Q: What surface of the target does this nanobody cover? The target is a bacterial Nudix hydrolase domain-containing protein.

Target sequence: MSRENWRNLIHKNKTYLPAFRYCPLCGTQLTYTKTFPPRPKCENCGFIQYVNPTVGVAVIILQNNKILLGKRCKEPFKDHWCIPCGHVEWGEDVREAAKREFKEETGLEVEIEKVFDVHSNFHHPLKLTVGIWFWGRIVGGKLQAGDDLSEVDFFDIYNLPQPMAFPTDIIVIENIKNRRGEGCHEDAFSRRVGG

Starting nanobody: QVQLVESGGGLVQAGGSLRLSCAASGSISDNNVMGWYRQAPGKQRELVATISNRGKTKYADSVKGRFTISRDNAKNTVYLQMNSLKPEDTAVYYCRHAEQVGSSVFDYWGQGTQVTVSS

Computed backbone of the complex, before any changes:
Amino acid sequence: MSRENWRNLIHKNKTYLPAFRYCPLCGTQLTYTKTFPPRPKCENCGFIQYVNPTVGVAVIILQNNKILLGKRCKEPFKDHWCIPCGHVEWGEDVREAAKREFKEETGLEVEIEKVFDVHSNFHHPLKLTVGIWFWGRIVGGKLQAGDDLSEVDFFDIYNLPQPMAFPTDIIVIENIKNRRGEGCHEDAFSRRVGG
Amino acid sequence: QVQLVESGGGLVQAGGSLRLSCAASGSISDNNVMGWYRQAPGKQRELVATISNRGKTKYADSVKGRFTISRDNAKNTVYLQMNSLKPEDTAVYYCRHAEQVGSSVFDYWGQGTQVTVSS
């Protein structure tokens, strides 16, 4: 990757590298590689810091044109609505993580079905995530907000609650709406009035 | 995993010498740093010396010229030669093995060995 291409990417996505200052192996102050992206490097022991996005997982529950959303109770985006989601832990399977996070946040037990969508999240410049949105089907539990959510409820995908937390959730919901419209007559009025 | 076996601590008079040894065993990454840290009563643990697998060394200012770190990569053993010992060198000395595996860092510590320098 060229220097110019890398600089354009950083500017477009409004992010920067959360680099260590000192080598975790020997304590020597880090320099940077000459490559792009530049990586923190220890000239004393050869340590190189790799900084990669984490993996997030979300479950789409869709019933009668209504999607299950949760209201965030903590920063960032406190009091904003999102598709319930969380991080995959070290050593954890992505579908098991999706079941676990969904249960913790909504009280519901779900079966994880096929992947609907995959997106990169750039809404936090220091905490980049690759998100996987799964279709899910409720198989048990009792709907109750928990963990990082203060409320959970179903909302019409054509009339979402405001404010929504994440641009990628909005993209996913628009993609759901577009696929549902594909099986209908292409009447622009019908699509635009949410019905 | 890495296991560390320390030896060579004890009681010595001021001006004397001791040699500490720390042998590492188990699954050892090629990209590692070994070294010694010490903790005196009521004080925080501090760096004494480190040595990379390529032989590059680093010393605390308080021990430069008196202590020498070396390693035998074939035996995965690090040595600390401590000369001209002072009462202020009295501490528990801990061996550390730190290594990078992919993007992860793993950190292993010995049980510690007491060094006591009498006046």
């Amino acid at each position: 990757m060229s220097r110019e291409n890398w600089r354009n990417l950083i500017h477009k996505n409004k992010t920067y590298l959360p680099a260590f200052r000192y080598c975790p192996l020997c304590g020597t102050q880090l320099t940077y590689t000459k490559t792009f992206p530049p990586r923190p490097k220890c000239e004393n022991c050869g340590f190189i810091q790799y900084v990669n996005p984490t993996v997030g997982v979300a479950v789409i529950i869709l019933q009668n044109n209504k999607i299950l959303l949760g209201k965030r109770c903590k920063e960032p985006f406190k009091d904003h609505w999102c598709i319930p989601c969380g991080h995959v832990e070290w050593g954890e399977d992505v579908r098991e993580a999706a079941k676990r996070e969904f249960k913790e946040e909504t009280g519901l037990e779900v079966e994880i079905e096929k992947v609907f969508d995959v997106h990169s999240n750039f809404h936090h410049p220091l905490k980049l995530t690759v998100g996987i949105w799964f279709w899910g089907r409720i198989v048990g539990g009792k709907l109750q907000a928990g963990d990082d959510l203060s409320e959970v409820d179903f909302f019409d995908i054509y009339n979402l609650p405001q404010p929504m937390a994440f641009p990628t959730d909005i993209i996913v919901i628009e993609n759901i709406k577009n696929r549902r419209g594909e099986g209908c007559h292409e009447d622009a009025f019908s699509r635009r009035v949410g019905g | 995993q890495v296991q560390l076996v320390e030896s060579g601590g004890g009681l010595v008079q001021a001006g004397g010498s001791l040699r500490l040894s720390c042998a590492a065993s188990g699954s050892i990454s090629d990209n590692n740093v070994m070294g010694w840290y010490r903790q005196a009563p009521g004080k925080q643990r501090e760096l004494v010396a480190t040595i990379s697998n390529r032989g590059k060394t680093k010393y605390a200012d308080s021990v430069k010229g008196r202590f020498t770190i070396s390693r035998d990569n074939a035996k995965n053993t690090v040595y600390l030669q401590m000369n001209s010992l002072k009462p202020e060198d009295t501490a528990v000395y801990y061996c550390r093995h730190a290594e990078q595996v992919g993007s992860s860092v793993f950190d292993y510590w010995g049980q510690g060995t007491q060094v006591t320098v009498s006046s």

A: It covers a patch of loops: target residues Pro24 to Gly27 and Cys42 to Ile48, with Tyr50, Asn52 and Trp90. These offer both hydrophobic side chains and backbone groups available for hydrogen bonds. All structures and binding effects here are computed, with none measured by experiment. Numbering is sequential along each chain, without an antibody scheme.

In the binder's CDR1, Val33 rests against target Leu25, Cys26 and Cys45. CDR2 meets target Asn44, Cys45 and Gly27, while CDR3 spans target Pro24, Leu25, Phe47, Ile48 and Tyr50.

Q: Does p.Arg54Gln/p.Gly102Ser reduce binding to the target?

A: No, predicted binding holds. In CDR2, Arg54 only brushes target Asn44, Cys45 and Gly46, and glutamine brushes just Cys45. In CDR3, position 102 grazes target Tyr50 as either glycine or serine, so little seems to be at stake. The starting design remains the parent sequence, on which the next variant is built.

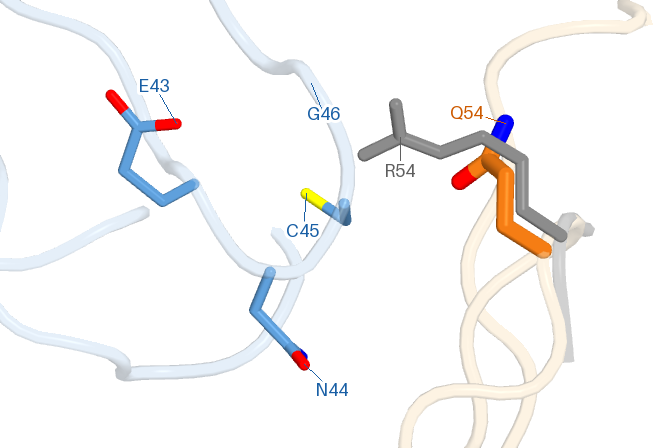
The p.Arg54Gln substitution, with the old side chain in gray, the new one in orange, and target Glu43, Asn44, Cys45 and Gly46 in blue. Only one of the repeated predictions is pictured each time, with dashes for its possible hydrogen bonds; the text counts only contacts that most of the models share.

Q: Is p.Asn31Val tolerated without loss of affinity?

A: Yes, and predicted affinity even improves. Asn31 in CDR1 skims target Leu25, Cys45, Gly46 and Phe47, whereas valine settles against Gly46. A small hydrophobic group plausibly suits the surface that a glycine leaves open. Elsewhere, binder Lys58 shifts its hydrogen bond from the backbone of target Gly27 to that of Cys26, and binder Val105 loses its packing against target Pro24. Val31 joins the parent sequence.

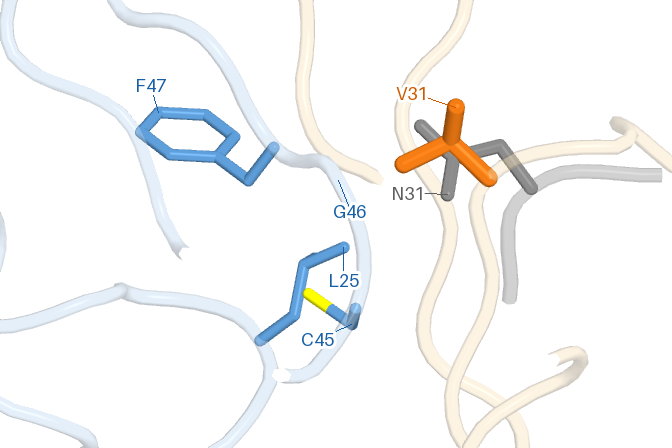
The p.Asn31Val substitution beside target Leu25, Cys45, Gly46 and Phe47.

Q: Is the p.Arg96Leu variant a stronger or weaker binder than the parent sequence?

A: Neither, it is predicted to be about on par. Arg96 in CDR3 hydrogen-bonds to the backbone of target Leu25, while leucine finds no lasting contact. Binder Val33 also loses its packing against target Cys45, and binder Lys58 its bond to target Cys26. The contacts do not explain why these losses cost so little. Arg96 stays.

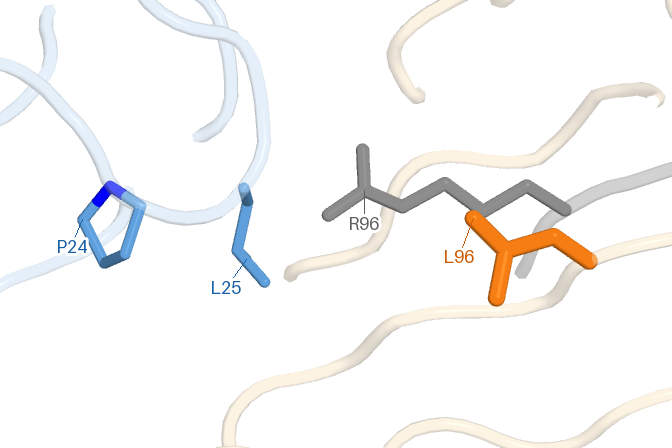
The p.Arg96Leu substitution beside target Pro24 and Leu25.

Q: Does p.Gln100Ala reduce binding?

A: Yes, it sharply reduces predicted binding. Gln100 in CDR3 lies against target Phe47 and hydrogen-bonds to the backbone of Ile48. With alanine, the nanobody cannot be placed reliably on the target, so its new contacts are unknown. A methyl group has neither the reach nor the amide of glutamine, which suggests that an anchor has been removed. Gln100 stays.

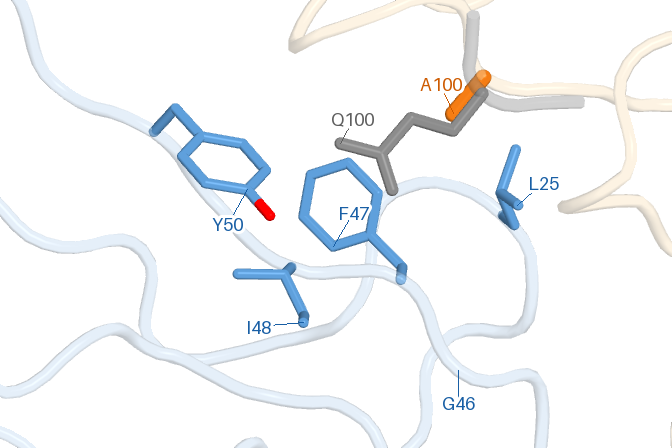
The p.Gln100Ala substitution among target Leu25, Gly46, Phe47, Ile48 and Tyr50.

Q: Is p.Glu99Asp/p.Gly102Lys tolerated without loss of affinity?

A: No, predicted affinity falls. Before and after, these CDR3 positions make only glancing contact, 99 with target Leu25 and 102 with target Tyr50. The contacts leave the loss unexplained, and neither substitution can be singled out. Both are dropped.

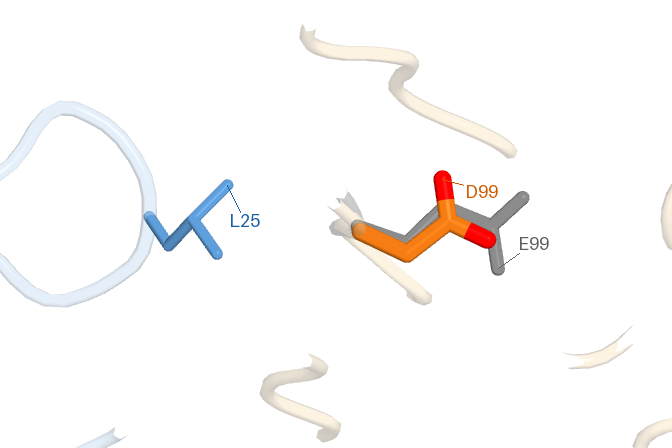
The p.Glu99Asp substitution beside target Leu25.

Q: Is p.Lys56Ser/p.Glu99Gln a stronger or weaker binder than the parent sequence?

A: Stronger, by prediction. Lys56 in CDR2 leans on target Asn44, which the shorter serine hardly reaches. Gln99 grazes target Leu25 just as glutamate does, and binder Val105 regains its packing against target Pro24. Removing two charges near the interface may make it easier to shed water, but the separate contributions are unknown. Both substitutions enter the parent sequence.

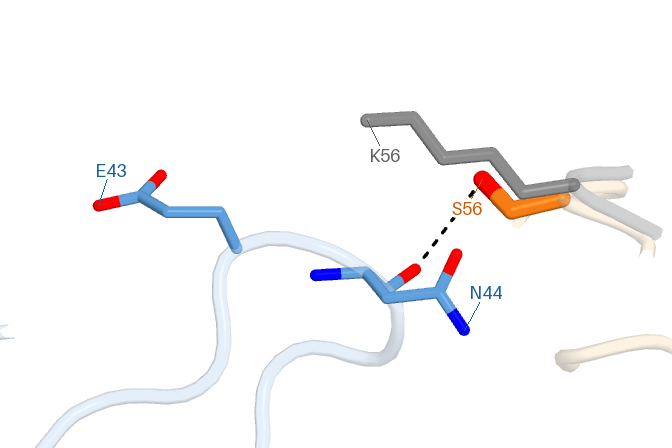
The p.Lys56Ser substitution beside target Glu43 and Asn44.

Q: Does p.Val33Leu/p.Arg96Trp reduce binding?

A: Yes, modelled binding drops steeply. Val33 fits against target Leu25, Cys26 and Cys45, but leucine keeps only Cys26. Arg96 here bonds to the backbones of target Pro24 and Leu25, whereas tryptophan merely brushes Leu25. Binder Ala98 and Ser103 also lose their packing against target Leu25 and Tyr50, respectively. The added bulk may push the surfaces apart, though either substitution could be responsible. Neither is kept.

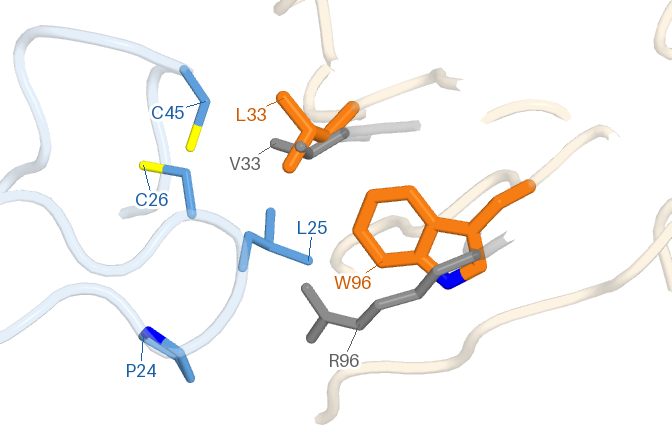
The p.Val33Leu/p.Arg96Trp substitutions with target Pro24, Leu25, Cys26 and Cys45.

Q: Is p.Val33Phe/p.Ser56Tyr tolerated without loss of affinity?

A: No, the predicted loss is large. Phe33 retains target Leu25 and Cys26 but loses Cys45, while Tyr56 makes fuller contact with target Asn44 than serine does. Binder Lys58 loses its bond to target Cys26, and binder Val105 its packing against target Pro24. A ring may be too large for the space that valine fills, although the tyrosine could also contribute. The parent sequence is unchanged.

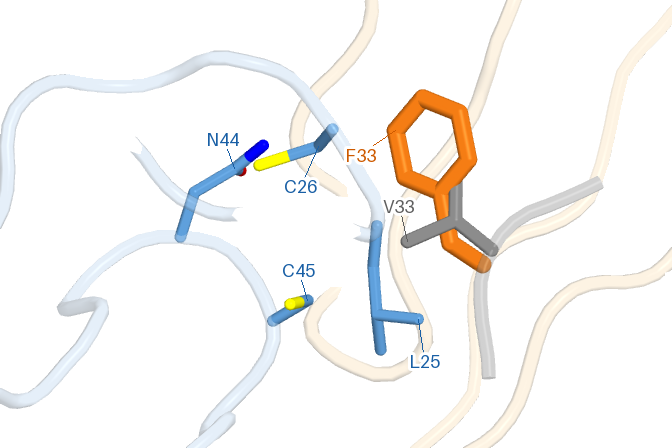
The p.Val33Phe substitution among target Leu25, Cys26, Asn44 and Cys45.

Q: Is p.Gln100Leu/p.Ser104Arg stronger or weaker than the parent sequence?

A: Much weaker, as predicted binding goes. Leu100 still lies against target Phe47, but its side chain cannot replace the hydrogen bond to Ile48. Also in CDR3, Arg104 rests on target Trp90, which serine scarcely reaches, and binder Val105 loses its packing against target Phe47. The missing bond is a plausible cause, though this pair does not isolate it. Both are dropped.

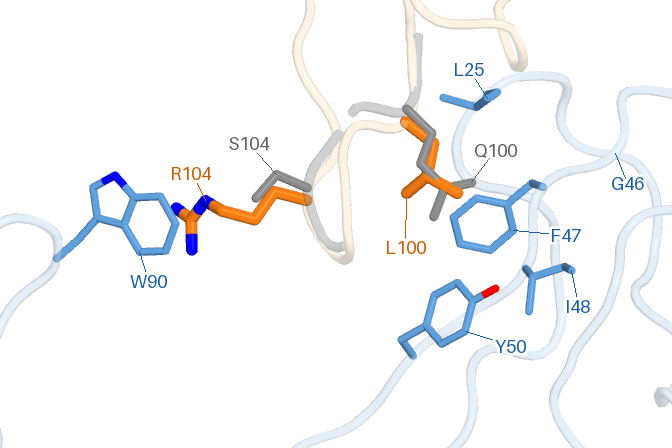
The p.Gln100Leu/p.Ser104Arg substitutions with target residues including Phe47, Ile48 and Trp90.

Q: Does p.Ser52Asp reduce binding?

A: Yes, it greatly reduces computed binding. In the parent sequence, Ser52 of CDR2 sits against target Cys45 and hydrogen-bonds to the backbone of Asn44. Aspartate keeps the packing but loses the bond. A hydroxyl can donate a hydrogen bond to a backbone carbonyl and a carboxylate cannot, so the likely problem is a partly buried charge without a partner. Ser52 stays.

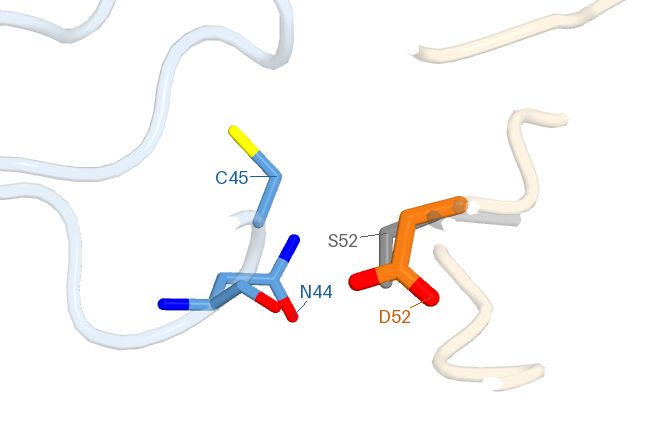
The p.Ser52Asp substitution beside target Asn44 and Cys45.

Q: Is p.Arg54Pro/p.Ser104Gly tolerated without loss of affinity?

A: Yes, with predicted affinity about unchanged. Arg54 now rests against target Cys45, and proline trades that for a light touch on Asn44. Gly104 gives up serine's faint contact with target Trp90. Neither original side chain appears essential, but without a gain the parent sequence stands.

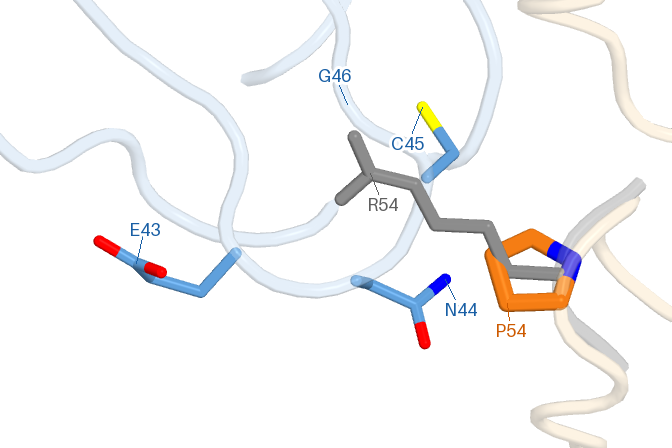
The p.Arg54Pro substitution beside target Glu43, Asn44, Cys45 and Gly46.

Q: Is p.Ser56Asn/p.Gly102Trp a stronger or weaker binder than the parent sequence?

A: Stronger, according to the prediction. Where Ser56 hardly reaches target Asn44, asparagine nestles against it and hydrogen-bonds to its backbone. Trp102, despite its size, only grazes target Tyr50, as glycine does. The contacts point to the longer reach and amide of Asn56, but a contribution from tryptophan cannot be excluded. Both join the parent sequence.

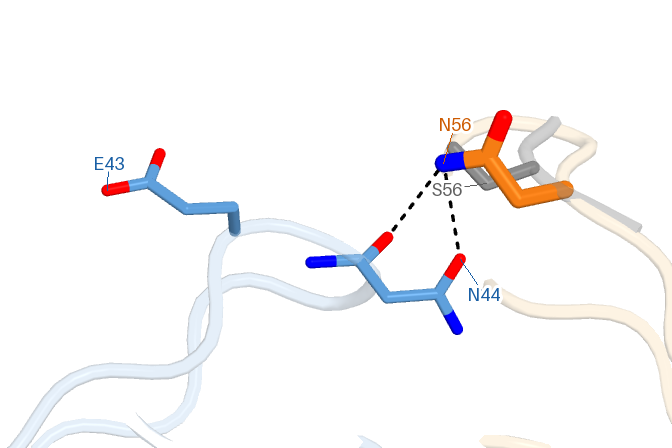
The p.Ser56Asn substitution beside target Glu43 and Asn44.

Q: Does p.Val33Ile/p.Ser104Gly reduce binding?

A: Yes, the predicted reduction is large. Ile33 keeps target Leu25 and Cys26 but loses Cys45, and Gly104 no longer brushes target Trp90. Binder Arg54 and Ser103 lose their packing against target Cys45 and Tyr50, respectively. Since Gly104 is tolerated alongside Pro54, suspicion falls on isoleucine, whose extra carbon may disturb a close fit. Neither substitution is kept.

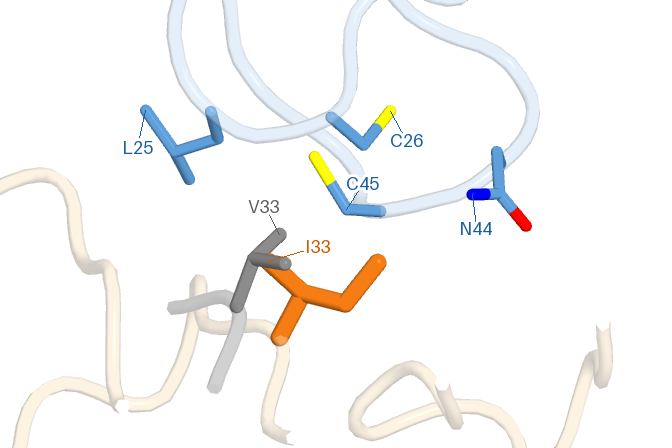
The p.Val33Ile substitution among target Leu25, Cys26, Asn44 and Cys45.

Q: Is p.Lys58Trp tolerated without loss of affinity?

A: No, affinity is expected to fall. In this parent sequence, Lys58 of CDR2 only skims target Cys26 and Gly27, and tryptophan makes no consistent contact. So small a difference in contacts does not readily account for the loss. Lys58 stays.

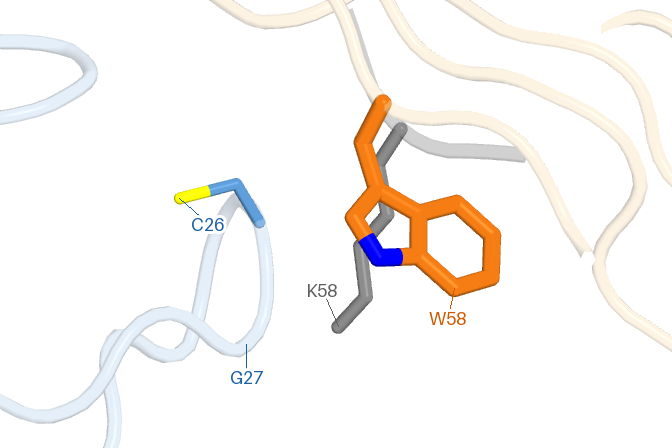
The p.Lys58Trp substitution beside target Cys26 and Gly27.

Q: Is p.Asn53Gly/p.Arg96Pro stronger or weaker than the parent sequence?

A: It is predicted to be far weaker. In the parent sequence, Asn53 of CDR2 brushes target Cys45 and Arg96 bonds to the backbone of target Leu25. The variant has no dependable bound arrangement to compare. Because Leu96 forgoes that bond at little cost, a change in backbone shape is the likelier cause, whether from rigid proline or flexible glycine. Both are dropped.

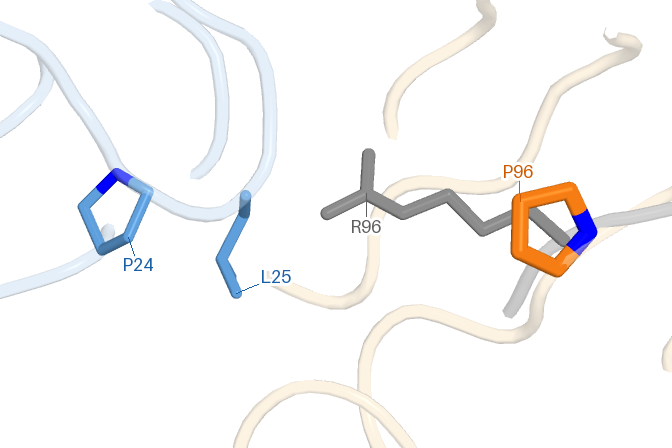
The p.Arg96Pro substitution near target Pro24 and Leu25, with the variant overlaid on the parent's pose.

Q: Does p.Gln99Lys/p.Ser103Gly reduce binding?

A: Yes, modelled binding falls a long way. Position 99 grazes target Leu25 with either side chain, while the packing of Ser103 against target Tyr50 fades to a light touch with glycine. Lost packing, a looser CDR3 or the new positive charge could each contribute. The parent sequence is unchanged.

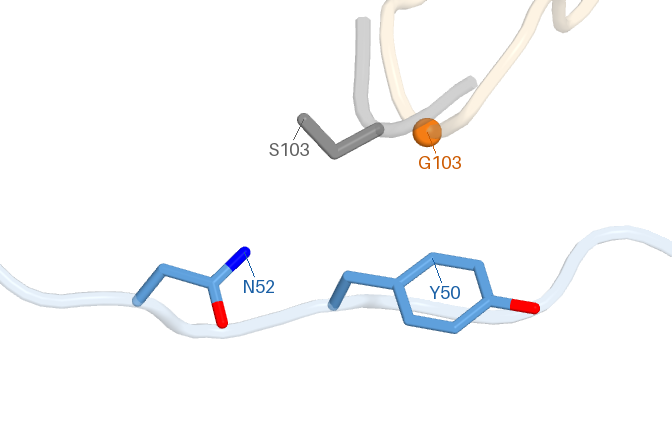
The p.Ser103Gly substitution beside target Tyr50 and Asn52.

Q: Is p.Gln100Met/p.Ser104Ile tolerated without loss of affinity?

A: No, predicted affinity is much lower. Met100 lies against target Phe47 and Ile48 but lacks glutamine's bond to the Ile48 backbone. Ile104 makes fuller contact with target Trp90 than serine does, and binder Val31 loses its packing against target Gly46. Hydrophobic contact again seems a poor replacement for the amide, although position 104 changes here too. Neither is kept.

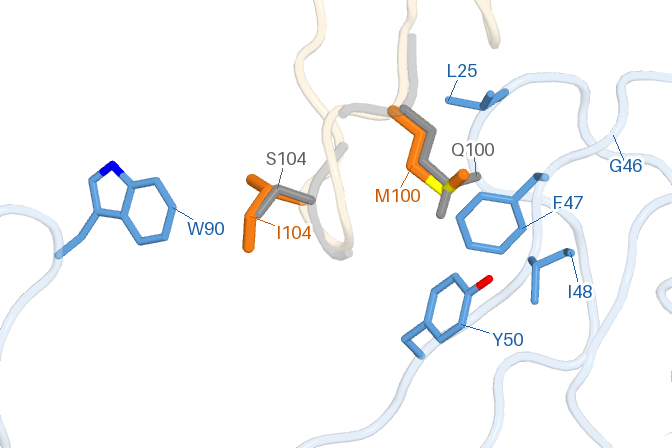
The p.Gln100Met/p.Ser104Ile substitutions with target residues including Gly46, Phe47, Ile48 and Trp90.

Q: Is p.Arg96Gly/p.Val105Ile a stronger or weaker binder than the parent sequence?

A: Far weaker, by prediction. In the parent's CDR3, Arg96 bonds to the backbone of target Leu25, and Val105 fits against target Pro24, Leu25 and Phe47. The variant's placement is too uncertain to assign contacts. Glycine may loosen the base of the loop, or isoleucine may crowd the space that valine fills. Both are dropped.

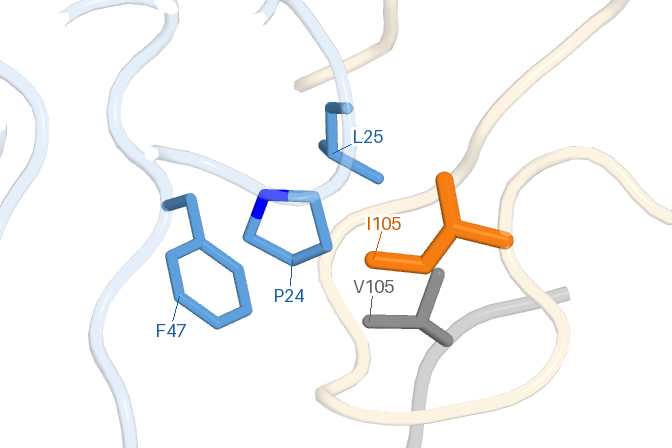
The p.Val105Ile substitution near target Pro24, Leu25 and Phe47, with the variant overlaid on the parent's pose.

Q: Which design comes out best overall?

A: The one carrying p.Asn31Val/p.Lys56Asn/p.Glu99Gln/p.Gly102Trp relative to the start. It is predicted to bind far better than the starting nanobody, with moderate confidence in the modelled interface.

Final nanobody: QVQLVESGGGLVQAGGSLRLSCAASGSISDVNVMGWYRQAPGKQRELVATISNRGNTKYADSVKGRFTISRDNAKNTVYLQMNSLKPEDTAVYYCRHAQQVWSSVFDYWGQGTQVTVSS

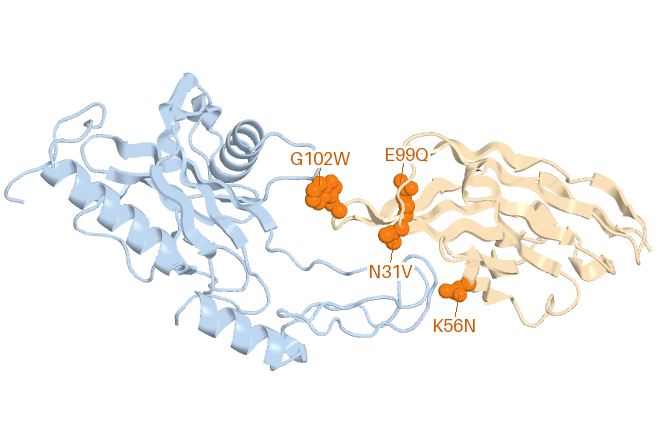
The whole final complex, with the target in pale blue, the binder in pale orange and the side chains that differ from the start as orange spheres.

Q: What does this target want from a binder?

A: The predictions favor compact hydrophobic side chains against its loops, together with polar groups that bond to their backbone. Binder Val31 covers target Gly46, while binder Val33, Ala98 and Val105 gather around target Leu25. The clearest polar preferences are the amide of binder Gln100, which lies on target Phe47 and bonds to Ile48, and the small hydroxyl of binder Ser52, which bonds to target Asn44. Binder Asn56 also bonds to that asparagine, and binder Ser103 rests on target Tyr50.

In the final design, binder Arg54 and Arg96 bond to the backbones of target Glu43 and Leu25, respectively, though each is replaceable in earlier parent sequences at little predicted cost.

The predictions argue against alanine at binder position 100, aspartate at 52 and tryptophan at 58. With less certainty, because the substitutions come in pairs, they also disfavor side chains larger than valine at 33, leucine or methionine at 100, glycine at 103, and glycine, proline or tryptophan at 96. Added packing against target Trp90 does not rescue variants that give up the Gln100 hydrogen bond.